The target is a cupin type-2 domain-containing protein from Bacteroidota: MMKATKLVSIEQGKTVIIPGMTGDWKRLIKPEDTEGREAMGVGFLSQGDERGWHTHPENEDEVLYIISGKALVEWKDKDGKVCKAEAPAGTSIYTPDRMENNISNPYPETMHCAFFIRLNDHK

The starting binder is a nanobody, numbered sequentially along its chain: QVQLVESGGGLVQAGGSLRLSCAASGIISRMNSLAWYRQDPGKQRALVARINSAGSTDYDDSVKGRFTISRDNAKNTVHLQMNSLKPEDTAVYYCNALSLLLEEVYWGQGTQVTVSS

In silico complex, binder last:
Amino acid sequence: MMKATKLVSIEQGKTVIIPGMTGDWKRLIKPEDTEGREAMGVGFLSQGDERGWHTHPENEDEVLYIISGKALVEWKDKDGKVCKAEAPAGTSIYTPDRMENNISNPYPETMHCAFFIRLNDHK
Amino acid sequence: QVQLVESGGGLVQAGGSLRLSCAASGIISRMNSLAWYRQDPGKQRALVARINSAGSTDYDDSVKGRFTISRDNAKNTVHLQMNSLKPEDTAVYYCNALSLLLEEVYWGQGTQVTVSS
Repeated sequence: MMKATKLVSIEQGKTVIIPGMTGDWKRLIKPEDTEGREAMGVGFLSQGDERGWHTHPENEDEVLYIISGKALVEWKDKDGKVCKAEAPAGTSIYTPDRMENNISNPYPETMHCAFFIRLNDHK
Repeated sequence: QVQLVESGGGLVQAGGSLRLSCAASGIISRMNSLAWYRQDPGKQRALVARINSAGSTDYDDSVKGRFTISRDNAKNTVHLQMNSLKPEDTAVYYCNALSLLLEEVYWGQGTQVTVSS
């Protein structure tokens, strides 16, 4: 299929439905748009919503950007201990492959974020 | 598209063992998680066991110590070793895989496990 510039608004996004994942998540740029290398979307998390604990496989990582509100970021260190950090608006979050992590909103204000998942083919 | 096909279900007496297998048509090393779910009549599917891409496992409390999930990336298979089976373990068991990059949740067709008292 011929590559072309593609514009997708939030209203045109595909709703994401995955077990354990709460909140309103939409995929805007899909893997088929990028030959399976990348995907991009947004999330709107009300109080109590979460991405859910997950781990990306080898060579797959994710970046999130907090547009408004704030998020609780959790990850496990080398010893399996849960680490936490607050991520207010303007914060970027890098999630490397094979690391357990979660992003959630325990706060009253709705959190709005963008996410980008990438398969890195280079070794 | 990844297709998942379960096998190894059947009828077994309480206290016995079964080993469920799930054959995948695609590369399971690309999945964020692989899991087994069970479904009772009239209920939603419930997580039994999960293994993530880092090898960490998670089990429902009712099966801890009795069931073991494992994966073989070279053969693209996922297994559930079910020991010390109880009548309460009777259900349809489903293989499940998740890819966050592809935004795909894959399910098998299910395999029946029946444990008689």

Every structure and binding outcome here is computed, with nothing measured in the lab.

What does S29R do in the binder's CDR1 loop, where Ser29 only grazes the target's Pro57? The prediction is essentially unchanged. Arginine makes the same glancing contact, so its length and charge appear to add little. The starting design remains the template, the best design so far and the one on which the next replacement is made.

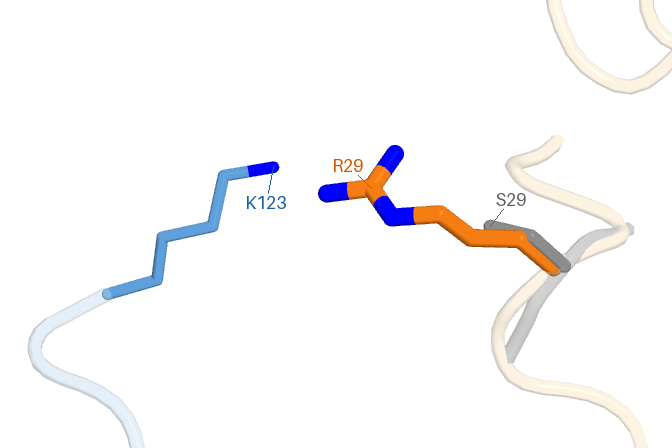
S29R near the target's Lys123, with the old side chain in gray, the new one in orange and target residues in blue. Throughout, dashed lines are the polar contacts of just the one model drawn; the text follows the consensus of the predictions, so the two can differ.

How about S29L, which puts a hydrophobic side chain in place of that same serine beside Pro57? This variant is far less likely to bind, by the model. It cannot be placed on the target with confidence, leaving no reliable contacts to explain the drop. Ser29 stays.

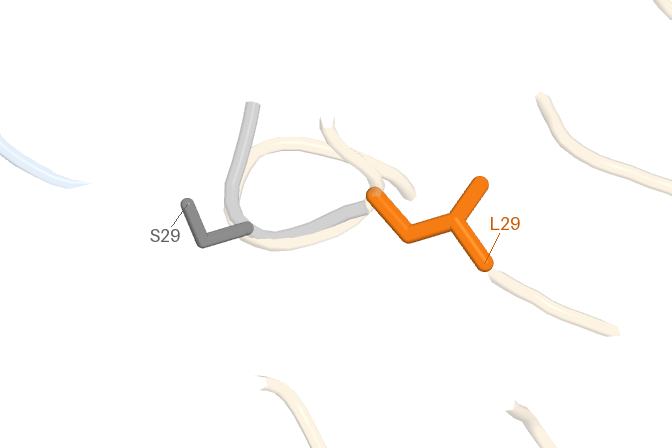
S29L, with the variant laid onto the earlier design's pose and no target residue close enough to draw.

What happens with L101F in CDR3? The binder's Leu101 rests against the target's Glu38 and Ile117, and its backbone hydrogen-bonds to Arg27. The replacement is predicted to boost binding. Phenylalanine keeps those contacts and also reaches the target's Pro31, Gly36, Arg37, Ala39, Glu60 and Leu119, although the binder's Leu100 loses touch with target His56. The broad ring probably fills space that leucine leaves open. Phe101 joins the template.

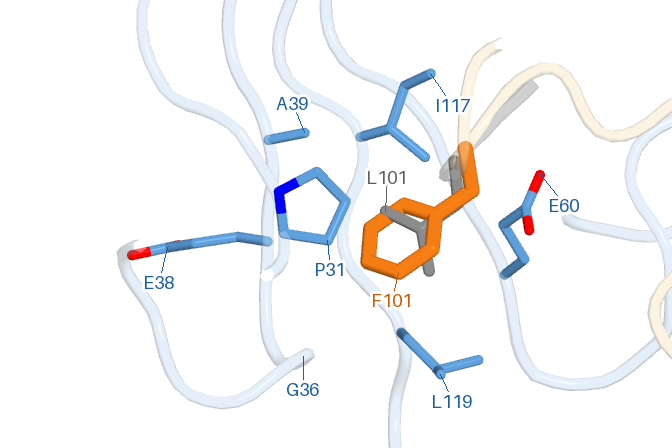
L101F among the target's Pro31, Gly36, Glu38, Ala39, Glu60, Ile117 and Leu119.

How does the charge reversal E103R fare? In this template, the binder's Glu103 lies against the target's Val16 and Arg27, forming a salt bridge with the latter. The variant comes out behind in the prediction. Arg103 keeps both neighbors and adds the target's Phe115, but loses the salt bridge and brings its positive charge close to target Arg51. Repulsion plausibly outweighs the added packing, and the replacement is dropped.

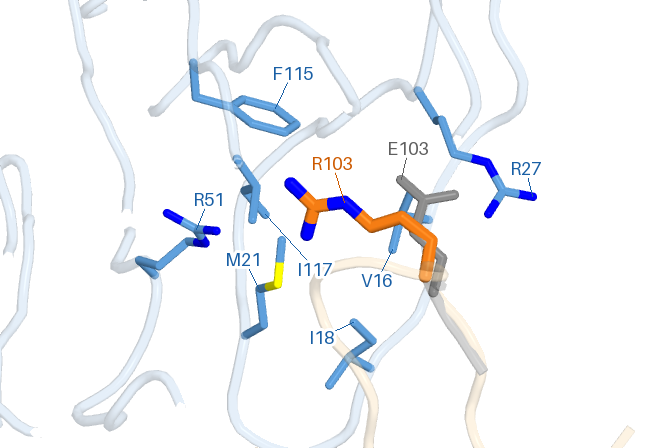
E103R with target residues including Val16, Arg27, Arg51 and Phe115.

Does moving a branch point matter, as in L98I? Leu98, in the binder's CDR3, leans on the target's Ile18. The calculation has no real preference between the two. Isoleucine touches the target's Ile18 and Pro19, as does the binder's Val105 now, but rearranging a side chain of the same size seems to accomplish little. The template is unchanged.

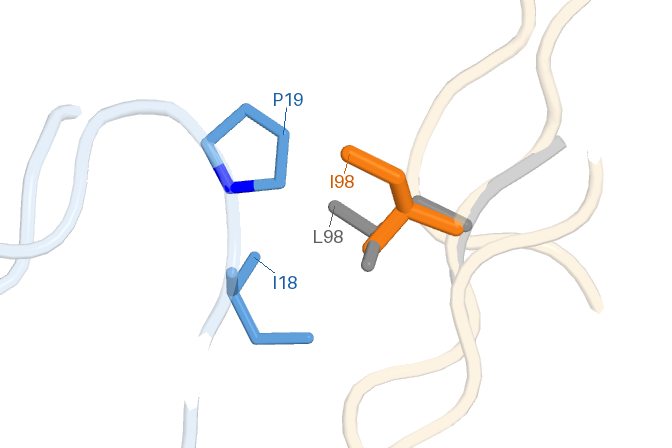
L98I beside the target's Ile18 and Pro19.

What comes of shortening a nearby CDR3 side chain with L100V? The binder's Leu100 contacts the target's Ile18 and His54, with a backbone hydrogen bond to Arg27. The replacement is predicted to destabilize the complex. Valine keeps Ile18 and the backbone bond but no longer meets His54, and the binder's Asn52 loses its hydrogen bond to target Thr55. Valine may simply lack the reach, so leucine stays.

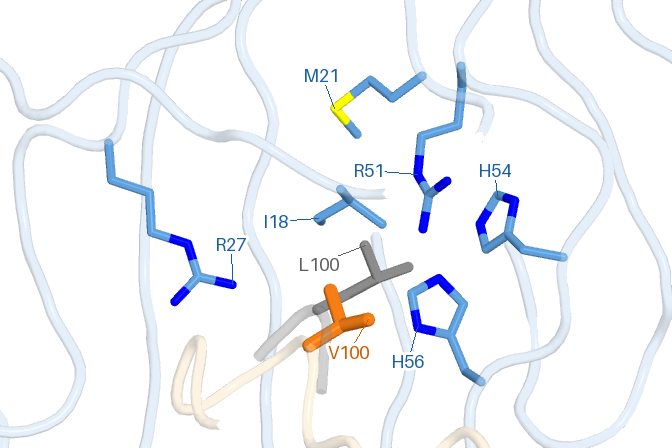
L100V with the target's Ile18, Met21, Arg27, Arg51, His54 and His56.

What if the binder's Leu98, still resting on target Ile18, becomes tryptophan through L98W? This design comes out ahead in the prediction and becomes the template. Trp98 covers the target's Ile18 and Pro19, while the binder's Leu100 shifts from target Ile18 and His54 to Met21 and Ile117. Isoleucine at position 98 reaches the same pair without benefit, so the gain may come from tryptophan's wide, flat surface, a good match for proline, or from the repacking around it.

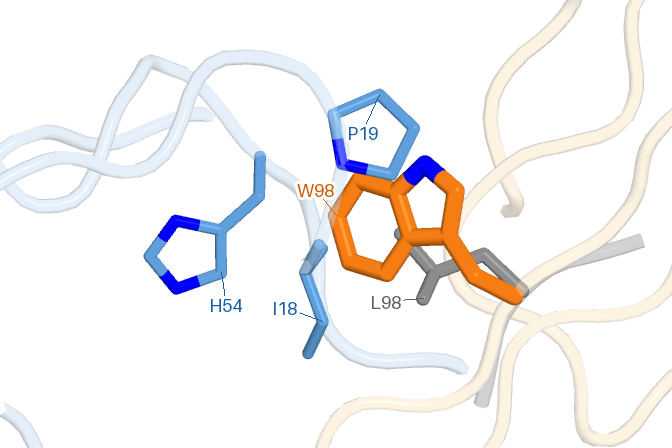
L98W beside the target's Ile18, Pro19 and His54.

With Trp98 in place, what does the reversion F101L do? The binder's Phe101 sits among the target's Pro31, Gly36 through Ala39, Glu60, Ile117 and Leu119. Going back is disfavored by the calculation. Leucine holds Glu38, Glu60, Ile117, Leu119 and the backbone bond to Arg27, but gives up the rest. Phenylalanine is now preferred in two backgrounds, which supports the idea that filling this space matters, and it is retained.

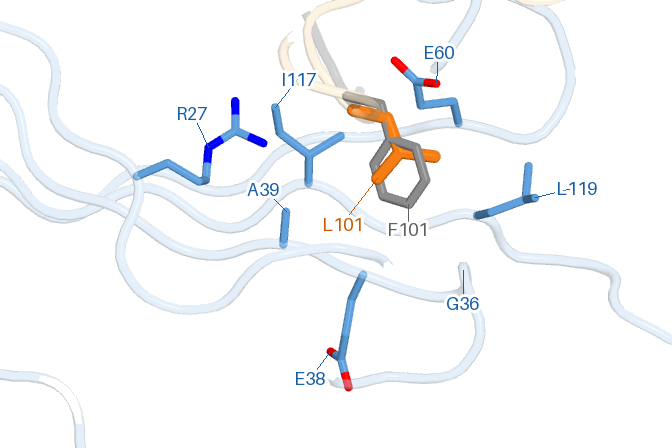
F101L with target residues including Gly36, Glu38, Ala39, Glu60, Ile117 and Leu119.

How does CDR3 respond to V105A, which trims a valine lying against the target's Ile18 and Pro19? The variant is about as likely to bind, by the model. Alanine keeps only Ile18, while the binder's Trp98 and Leu100 both pick up target His54. Those shifts may offset the loss, or valine's contact with Pro19 may be worth little. The template keeps Val105.

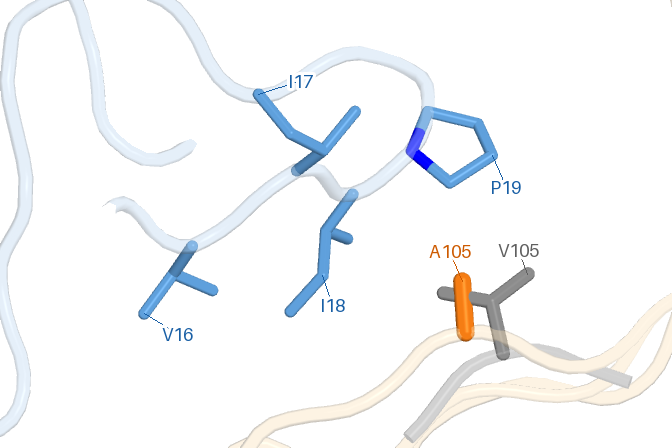
V105A near the target's Val16, Ile17, Ile18 and Pro19.

What about removing a charge with E103A? By now the binder's Glu103 touches the target's Val16 and Arg27 without forming the earlier salt bridge. The replacement is predicted to stabilize the complex. Alanine keeps both contacts, and the binder's Leu100 regains target His54. A glutamate that sheds water without pairing its charge is costly, so alanine may provide the useful packing more cheaply, and without the repulsion suspected for arginine. Ala103 is carried forward.

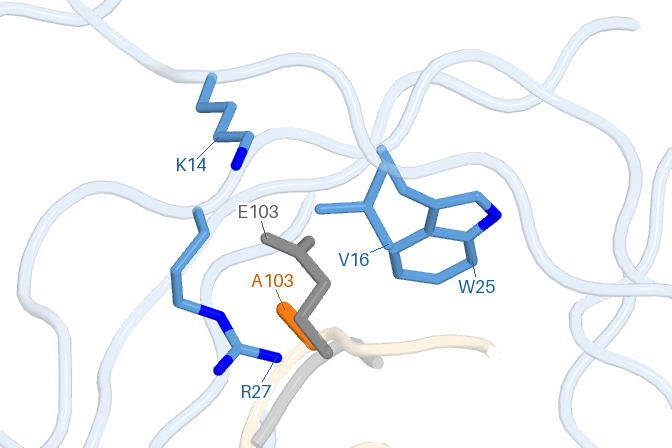
E103A with the target's Lys14, Val16, Trp25 and Arg27.

How does S29L behave on this newer template, where the binder's Ser29 still just brushes target Pro57? It again comes out far behind in the prediction and is discarded. Leu29 finds no consistent partner on the target. Meanwhile, the binder's Met31 moves against target Pro57, Asn32 loses its hydrogen bond to the backbone of target Thr55, and Ala103 leaves target Arg27. The damage looks indirect, perhaps through a change in the shape of CDR1. Bulk alone is an unlikely cause, since arginine is tolerated here, so leucine's greasiness or branching may be responsible.

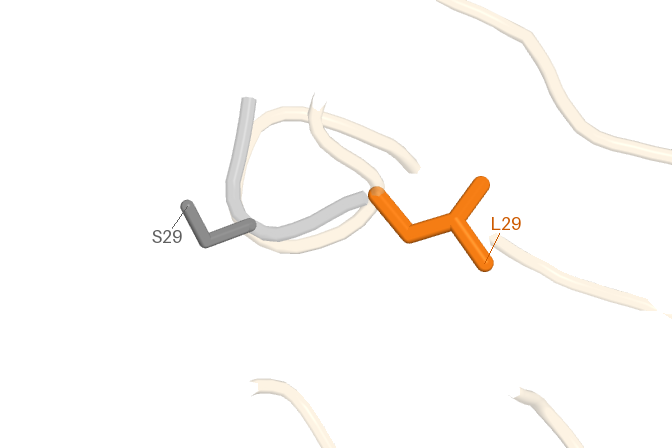
S29L, with the old binder laid onto the new pose and no target residue close enough to draw.

What does an aromatic ring do in V105Y, replacing the binder's valine against target Ile18 and Pro19? It is predicted to diminish binding. Tyrosine keeps Pro19 but trades Ile18 for the target's Ile17. Valine and alanine both touch Ile18 and fare alike, which suggests that a compact side chain sits better on this patch. Val105 remains.

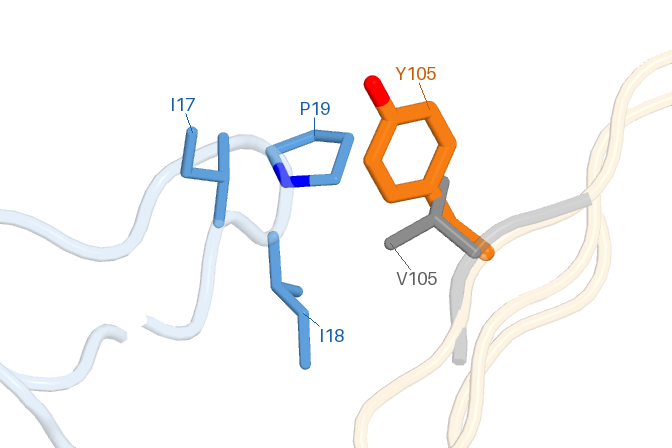
V105Y beside the target's Ile17, Ile18 and Pro19.

Does M31I make a difference in CDR1, where the binder's Met31 has no consistent contact with the target? The two designs come out level in the prediction. Isoleucine only skims the target's Pro57, and some CDR3 packing reshuffles. This side chain seems peripheral to the interface, and methionine is kept.

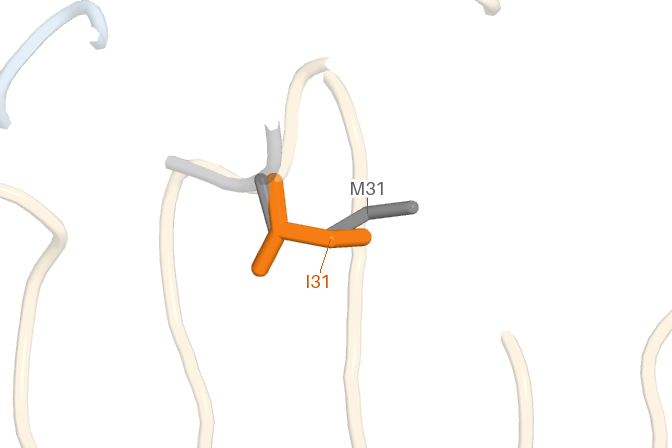
M31I, with no target residue close enough to draw.

What follows from N52T in CDR2? The binder's Asn52 lies against the target's Thr55 and hydrogen-bonds to both Thr55 and Glu100. Predicted binding hardly moves, and Asn52 stays. Threonine loses both bonds and makes only faint contact with Thr55, so the contacts do not explain the tie. One possibility is that these bonds offer little over bonds to water.

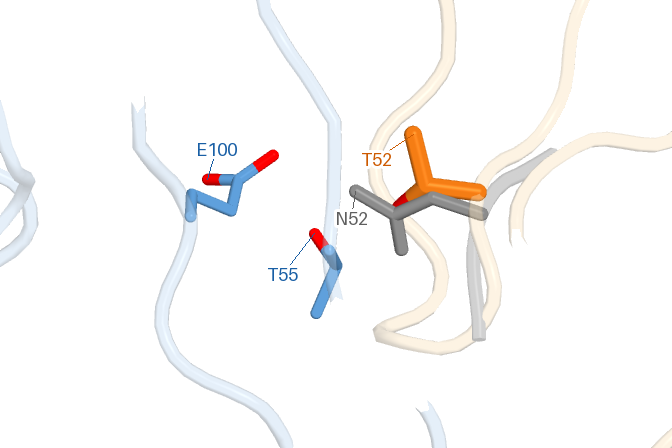
N52T near the target's Thr55 and Glu100.

How does a polar side chain of similar size fare in L100N? The binder's Leu100 now nestles against the target's Met21 and His54, with its backbone bonded to Arg27. By the model, the variant is less likely to bind. Asparagine keeps the backbone bond and adds a hydrogen bond to target Arg51, but loses both packing contacts, while the binder's Asn52 lets go of target Glu100. Together with valine's result, this suggests that the position needs both reach and hydrophobic surface. Leucine is retained.

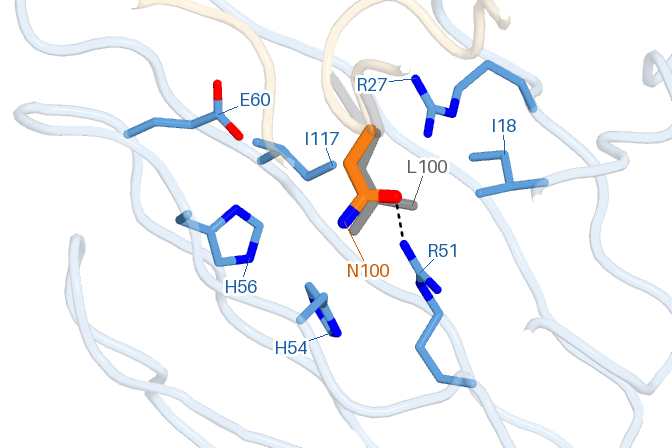
L100N with target residues including Ile18, Arg27, Arg51, His54 and His56.

What does S56R change in CDR2, where the binder's Ser56 hydrogen-bonds to the target's Glu100? The calculation neither favors nor disfavors it. Arginine lies along Glu100 and forms a salt bridge with it, and the binder's Arg30 gains another with target Asp121. However, Arg56 also approaches the target's positively charged Lys76, which may cancel the benefit. The template keeps serine.

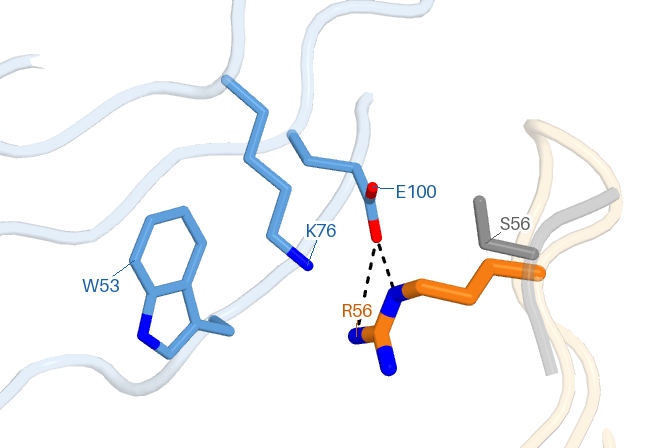
S56R with the target's Trp53, Lys76 and Glu100.

What happens when N32L replaces the CDR1 asparagine that hydrogen-bonds to the backbone of target Thr55? The replacement is disfavored by the calculation and set aside. Leucine presses against the target's His54, Thr55 and Pro57, but its side chain cannot make that bond. The binder's Asn52 also loses its bond to target Glu100, and Ser53 its bond to the backbone of target His56. Hydrophobic contact appears to be a poor substitute for this polar network.

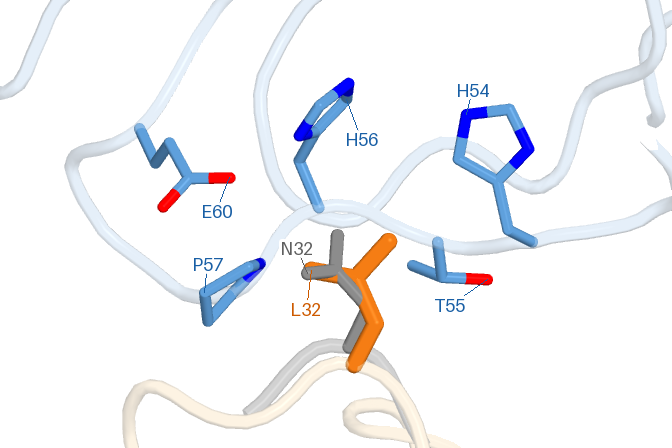
N32L among the target's His54, Thr55, His56, Pro57 and Glu60.

And what of M31L, at the binder's methionine that has no regular partner on the target? Binding is predicted to stay about the same, so the template stands. Leucine finds no partner either, while the binder's Leu100 swaps target His54 for Ile117. As with isoleucine, position 31 seems indifferent to a similar hydrophobic residue.

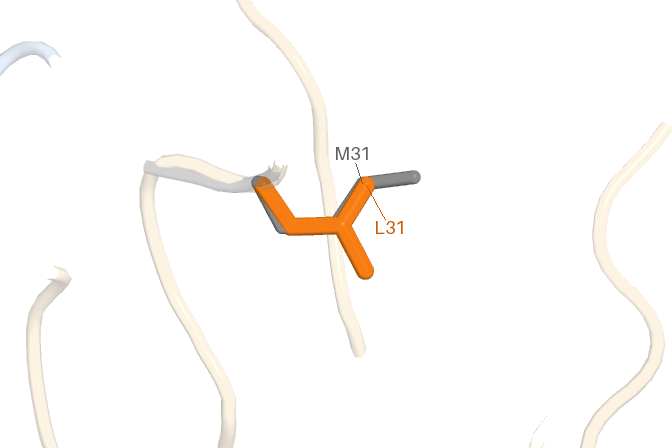
M31L, with no target residue near enough to be shown.

The best design overall carries L101F, L98W and E103A, all in CDR3. It comes out far ahead of the start in the prediction, with a confidently modelled interface.

Its sequence is: QVQLVESGGGLVQAGGSLRLSCAASGIISRMNSLAWYRQDPGKQRALVARINSAGSTDYDDSVKGRFTISRDNAKNTVHLQMNSLKPEDTAVYYCNAWSLFLAEVYWGQGTQVTVSS

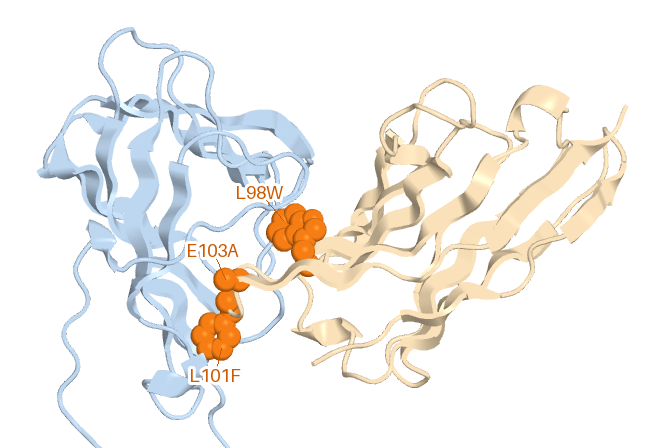
The whole final complex, with the target in pale blue, the binder in pale orange and the side chains that differ from the start as orange spheres.

Against this target, the predictions favor a hydrophobic CDR3 with each side chain sized to its place. Binder position 101 does better with phenylalanine than leucine, filling the space bounded by the target's Pro31, Gly36 through Ala39, Glu60, Ile117 and Leu119. Position 98 favors tryptophan, which in the final complex spans target Ile18, Pro19 and His54. Position 100 favors leucine, against target Met21 and His54, over a shorter or polar residue, and the backbones of binder positions 100 and 101 both hydrogen-bond to target Arg27. Compact side chains suit the positions beyond: alanine at 103, against target Val16 and Arg27, and valine or alanine at 105, against target Ile18.

In CDR1 and CDR2, the predictions favor polar partners for the target's backbone at Thr55 and His56, supplied by the binder's Asn32 and Ser53, though Ser53 itself is never varied. Binder positions 31, 52 and 56 tolerate the replacements tried without gaining from them. The calculations argue against leucine at 32, arginine at 103, tyrosine at 105 and, most strongly, leucine at 29, a position that hardly meets the target at all.